The starting design is a 65-residue helical minibinder against a transcriptional regulator from Dyadobacter, possibly a single domain of that protein.

Target: MERSITKIFNRILIDRRVRIWHVGTYLALVLLWDKNRQSSPFQVTRRMIMQMSRAKSPSTYHKHLKELEIFGYIKYLPSYHPKQGSKVWLVESKAN

Starting design: SRPKELFEIRKNIHRRFKDYPIDEVIEEFLEATSAMLGWTEEEYERQKELWKKAGEEVAEELAAQ

The binder's first helix lies along target I5, F9 and L13, and the following loop covers target I20 and V23. Its second helix runs across target L27, A28 and L31 and reaches target M48 and M52. All structures and effects described here are computed predictions, not measurements. Residues belong to the binder unless marked as the target's.

## Trial 1

I13 touches target L13 and V23, E28 has no steady partner, and L37 meets target L31, L32 and K35. What do I13N, E28T and L37Y do?

Result: The variant is predicted to bind much more weakly, with no reliable placement on the target. Polar asparagine may suit the hydrophobic patch poorly.

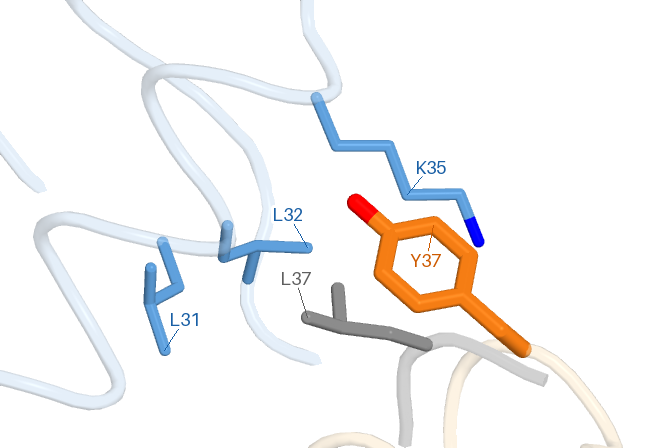
L37Y overlaid on the earlier pose, with the old side chain gray, the new one orange, and target L31, L32 and K35 blue. Each close-up shows one of several predicted models, with close polar atoms joined by dashes; the text counts only contacts that most of the models share.

## Trial 2

I9 rests on target I5, T6 and F9, R16 hydrogen-bonds to the backbone of target L13 and V18, and V25 touches target I20. How do I9Q, R16Q and V25I fare?

Result: Predicted binding is far worse. The binder shifts, and none of the new residues holds a steady contact. Losing the nonpolar side chain at position 9 plausibly contributes.

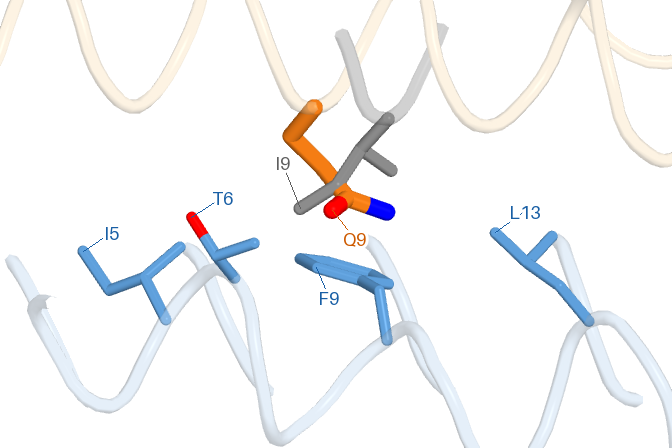
I9Q beside target I5, T6, F9 and L13.

## Trial 3

R2 forms a salt bridge with target D34, I9 meets target F9, and F17 and Y20 cover target I20. What follows from R2W, I9G, F17Y and Y20E?

Result: These mutations are predicted to destabilize the complex greatly, leaving its arrangement uncertain. Glycine and glutamate probably strip away useful hydrophobic surface.

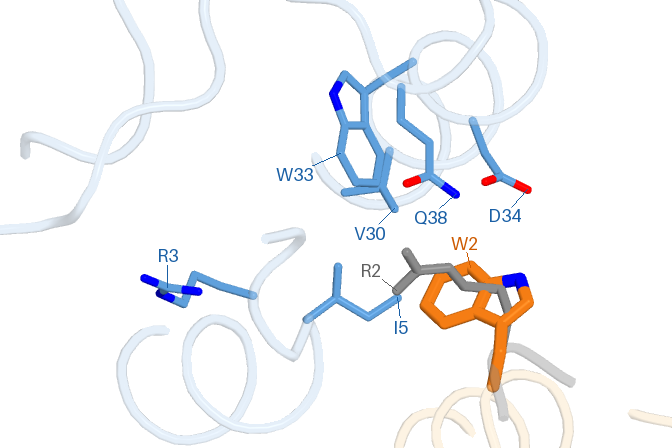
R2W overlaid on the earlier pose, near target I5, W33 and D34.

## Trial 4

F17 lies against target R19, I20 and V23, Y20 against target I20, and L37 against target L31 and L32. What about F17M, Y20H and L37R?

Result: Much weaker binding is predicted, with no dependable pose. Poorer loop packing or a charge placed among leucines could be responsible.

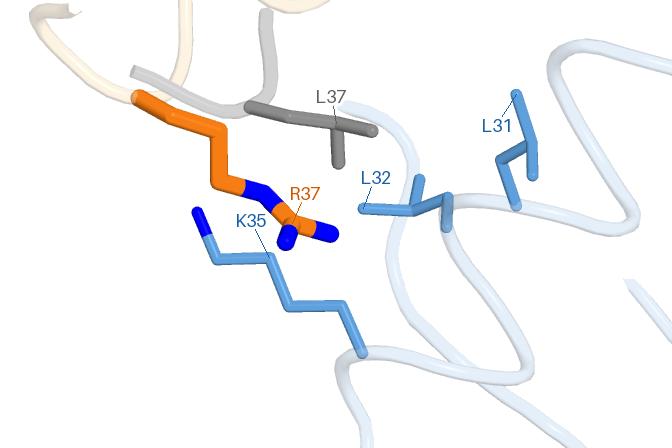
L37R overlaid on the earlier pose, near target L31, L32 and K35.

## Trial 5

M36 sits among target A28, L32, M48 and M52, while W51 in the third helix touches target L27. What happens with M36I and W51L?

Result: The design is predicted to bind far worse and cannot be placed reliably. Both replacements are hydrophobic, which suggests that shape and reach also matter.

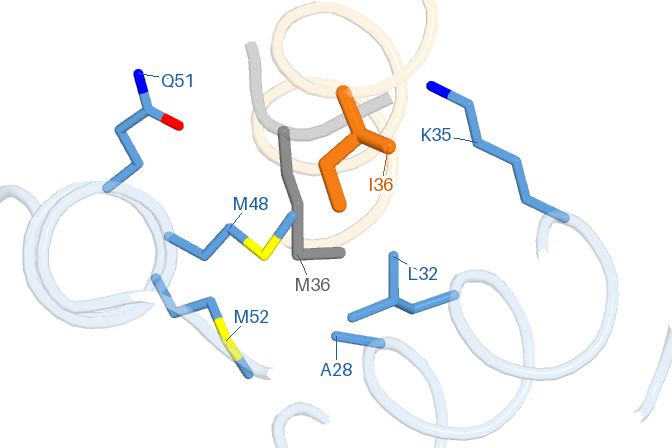
M36I overlaid on the earlier pose, among target A28, L32, M48 and M52.

## Trial 6

E5 hydrogen-bonds to target S4 and I5, F29 covers target G24, L27 and A28, and G38 grazes target K35. What do E5D, F29M and G38D do?

Result: The variant is predicted to bind more tightly and becomes the working design. D5 hydrogen-bonds to target T6, M29 meets target I20 and G24, and D38 just reaches target R47. Flexible methionine may let the second helix settle better, though no mutation is tested alone.

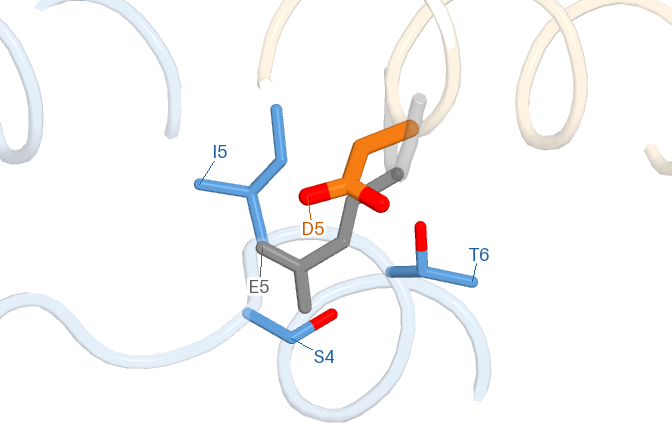
E5D beside target S4, I5 and T6.

## Trial 7

I13 nestles among target F9, L13 and V23, and R16 holds the target backbone nearby. How do I13F and R16V fare?

Result: The pair is predicted to destabilize the complex severely, and no clear pose emerges. Phenylalanine may crowd the patch, while valine's side chain cannot donate hydrogen bonds.

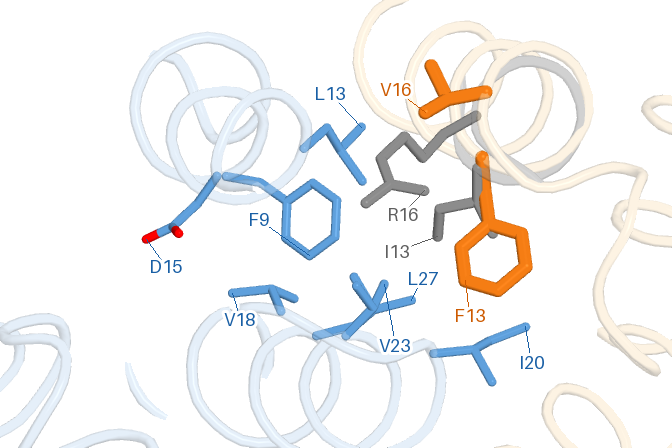
I13F and R16V overlaid on the earlier pose, near target F9, L13, V18 and V23.

## Trial 8

N12 hydrogen-bonds to target N10, F17 covers target I20 and V23, and T33 brushes target A28 and L31. What comes of N12S, F17M and T33L?

Result: Predicted binding is much weaker, with the placement unresolved. Serine may fall short of its partner, and methionine may be a poor substitute for a flat ring.

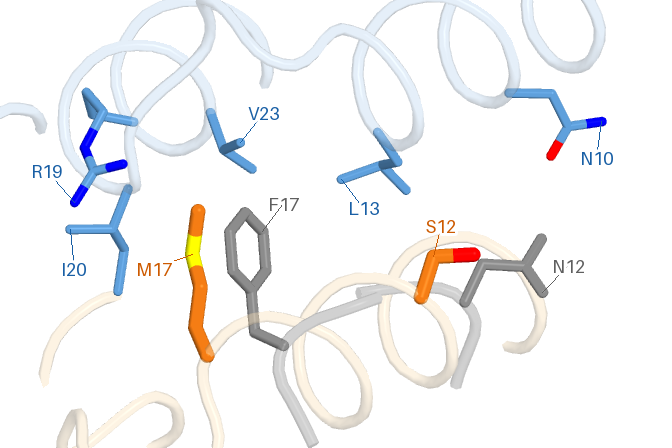
F17M and N12S with target N10, R19, I20 and V23.

## Trial 9

R16 bonds to target L13 and V18, E28 pairs with target K56, T33 grazes target A28, and L37 meets target L31 and L32. What about R16K, E28N, T33R and L37V?

Result: This design is predicted to bind far worse. The binder shifts, K16 keeps hold of target L13, and N28 trades the salt bridge for a bond to the backbone of target M52. R33 and V37 have no steady contacts, suggesting a poorer fit along the second helix.

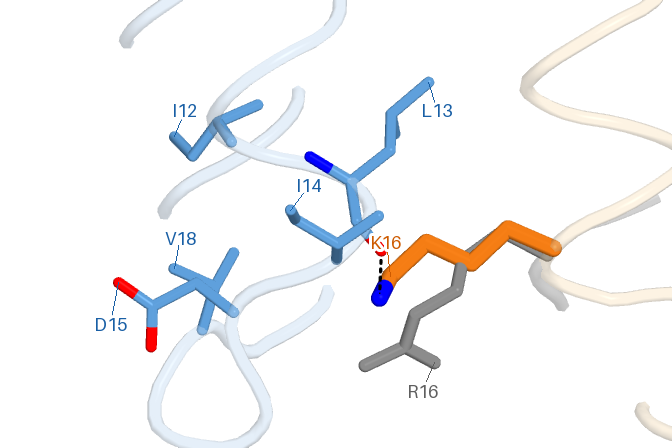
R16K near target L13, D15 and V18.

## Trial 10

R2 pairs with target E2 and D34, F17 and M29 touch target I20, and M36 reaches target L32, V44 and M52. What do R2M, F17L, M29F and M36E do?

Result: They are predicted to destabilize the complex greatly, giving no trustworthy pose. Burying glutamate in a nonpolar pocket is one likely cost.

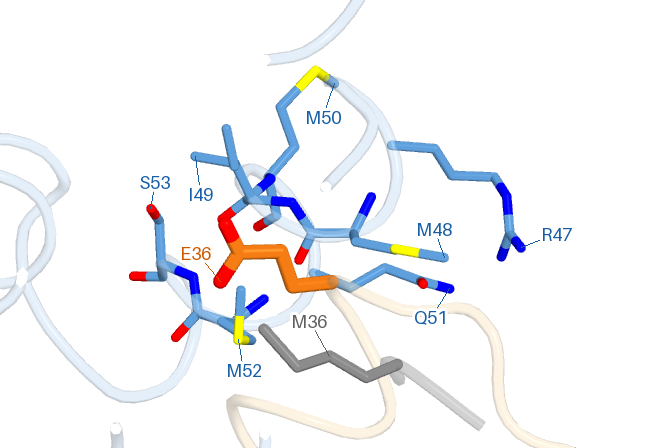
M36E overlaid on the earlier pose, near target M48, Q51 and M52.

## Trial 11

F17 contacts target R19, I20 and V23, and M36 contacts target A28, L32, V44 and M52. What happens with just F17M and M36I?

Result: The variant is predicted to bind much more weakly, and its position is uncertain. The ring at 17, the unbranched chain at 36, or both appear important.

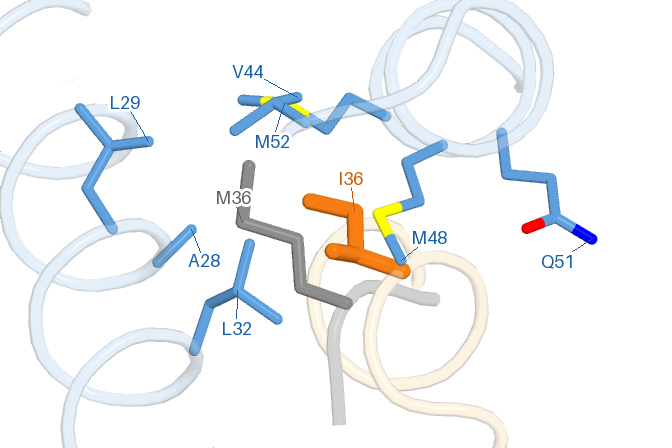
M36I among target A28, L32, V44, M48 and M52.

## Trial 12

E31 only skims target A55, while L37 lies against target L31, L32 and K35. How do E31I and L37W fare?

Result: The pair is predicted to stabilize the complex, and both mutations join the working design. I31 packs against target A55, and W37 against target L31 and K35. New contacts from A32 to target G24 and T33 to target L27 suggest a better seated second helix.

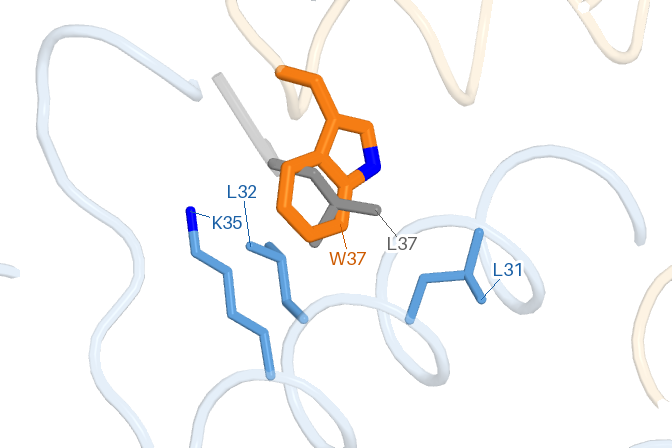
L37W beside target L31, L32 and K35.

## Trial 13

D5 now hydrogen-bonds to target S4, F17 covers target I20 and V23, and A35 touches target Q51 and M52. What follows from D5E, F17M and A35E?

Result: Far worse binding is predicted, without a reliable pose. Loss of the ring is again a suspect, as is a charge beside target M52.

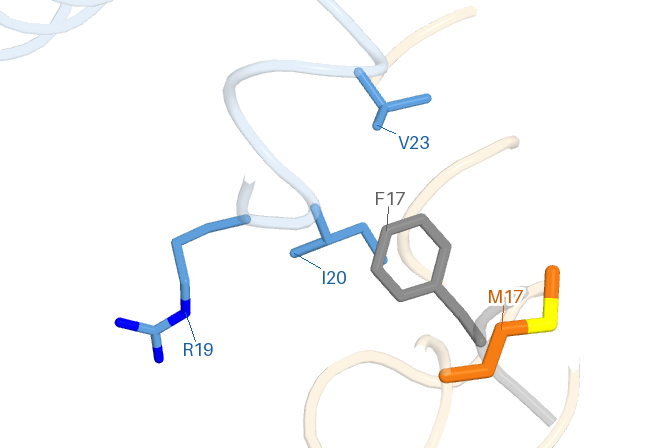
F17M overlaid on the earlier pose, near target R19, I20 and V23.

## Trial 14

R2 pairs with target D34, D5 bonds to target S4, L6 touches target I5, and W37 meets target L31 and K35. What do R2K, D5E, L6E and W37L do?

Result: The variant is predicted to bind better and becomes the working design. E5 hydrogen-bonds to target S4 and T6, and L37 regains target L32, which may help. Yet K2 loses the salt bridge, and E6 touches target L31 near the like charge of target D34, so the contacts explain the gain only partly.

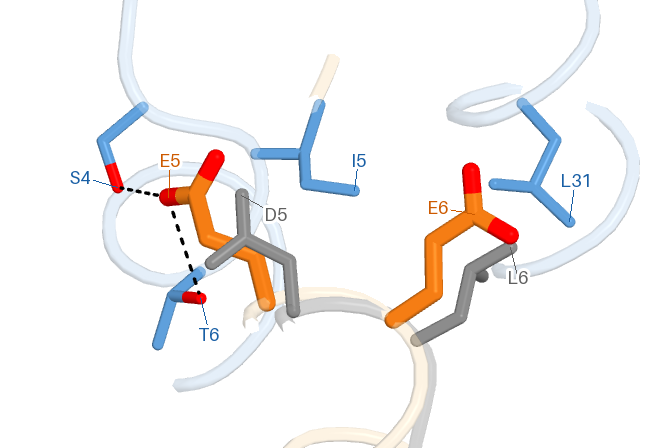
D5E and L6E with target S4, I5, T6 and L31.

## Trial 15

I9 rests on target I5, T6 and F9, V25 touches target I20, and E28 pairs with target K56. What about I9V, V25N and E28Q?

Result: The design is predicted to bind more weakly. V9 and N25 keep the same partners, but Q28 merely grazes target A55. Losing the salt bridge and some nonpolar surface may account for the drop.

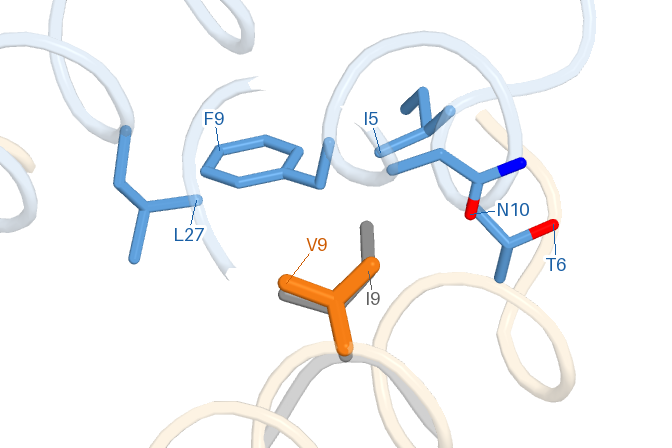
I9V beside target I5, T6 and F9.

## Trial 16

R16 bonds to target L13 and V18, A35 touches target Q51 and M52, L37 meets target L31 and L32, and D38 pairs with target R47. How do R16Q, A35V, L37M and D38E fare?

Result: Predicted binding is about the same, and the working design stays as it is. Q16 still bonds to target L13, M37 meets target L31 and K35, and V35 and E38 reach target M48. The added packing may offset the lost salt bridge.

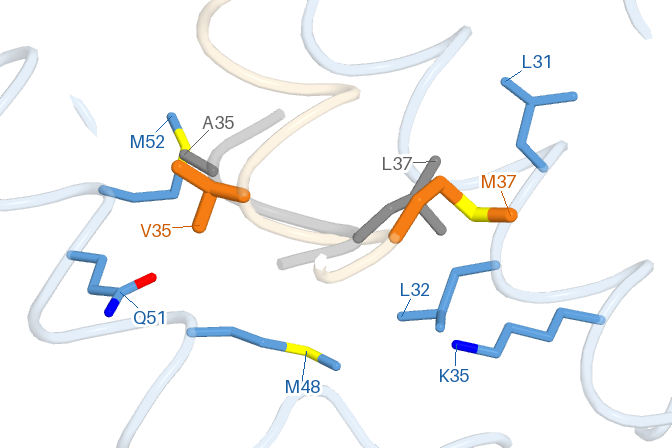
A35V and L37M with target L31, K35, M48, Q51 and M52.

## Trial 17

E5 bonds to target S4 and T6, I9 contacts target I5, T6 and F9, and Y20 covers target I20. What comes of E5F, I9V and Y20E?

Result: Much weaker binding is predicted. F5 meets target I5, F9 and L27, V9 retains only target F9, and E20 pairs with target R19. These contacts apparently cannot replace the lost hydrogen bonds and packing.

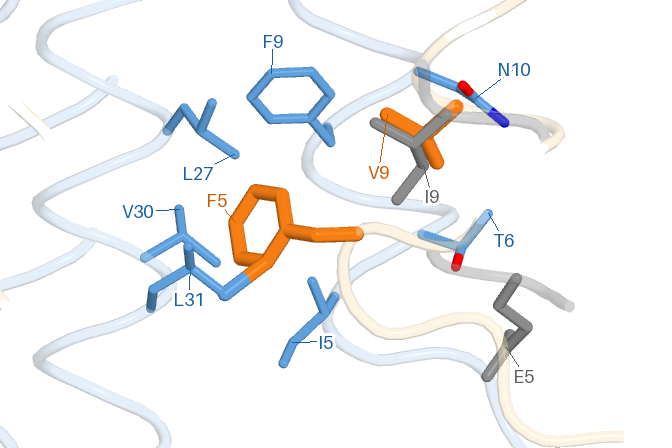
E5F and I9V near target I5, T6, F9 and L27, with the old binder overlaid on the new pose.

## Trial 18

R16 bonds to the backbone of target L13 and V18, and A32 sits against target G24. What do R16V and A32S do?

Result: They are predicted to destabilize the complex greatly. The binder shifts, both new residues make only glancing contacts, and E5 loses its hydrogen bonds. Removing the hydrogen-bond donor at 16 may unseat the first helix, though serine could contribute.

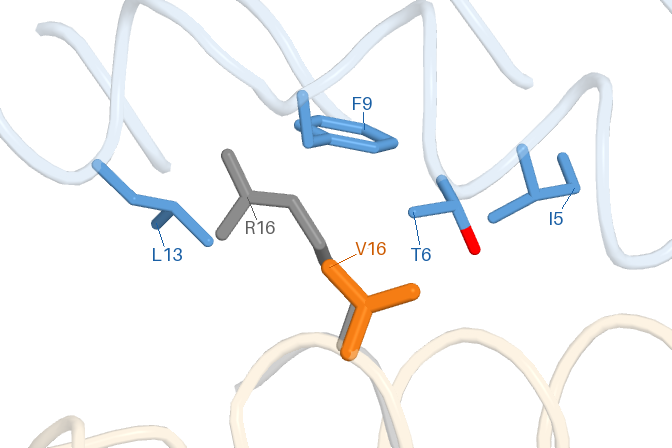
R16V near target T6, F9 and L13, with the old binder overlaid on the new pose.

## The final design and what the target favors

The best design comes from trial 14 and is predicted to bind far more tightly than the start. It carries R2K, L6E, F29M, E31I and G38D, with E5 and L37 restored.

Final design: SKPKEEFEIRKNIHRRFKDYPIDEVIEEMLIATSAMLDWTEEEYERQKELWKKAGEEVAEELAAQ

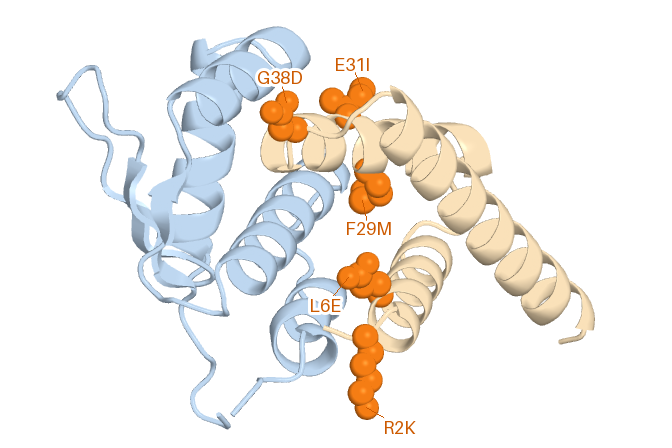
The final complex, with the target pale blue, the binder pale orange, and side chains that differ from the start as orange spheres.

Mutations always come in groups here, so each position's preference is an inference. The predictions favor a closely fitted hydrophobic core: isoleucines at 9 and 13 against target F9, aromatic rings at 17 and 20 over target I20, and methionine at 36 among target L32, V44, M48 and M52. Flexible methionine at 29 and small alanine at 32 suit the surface around target G24. Position 37 is more accommodating, with leucine, methionine or tryptophan able to cover target L31.

Around this core, the predictions favor an acidic residue at 5 for target S4 and T6, a long hydrogen-bond donor at 16 for the backbone of target L13, and acidic residues at 28 and 38 near target K56 and R47. They disfavor designs with polar or smaller residues at 9, asparagine or phenylalanine at 13, valine at 16, replacements for F17 or Y20, or a branched or charged side chain at 36.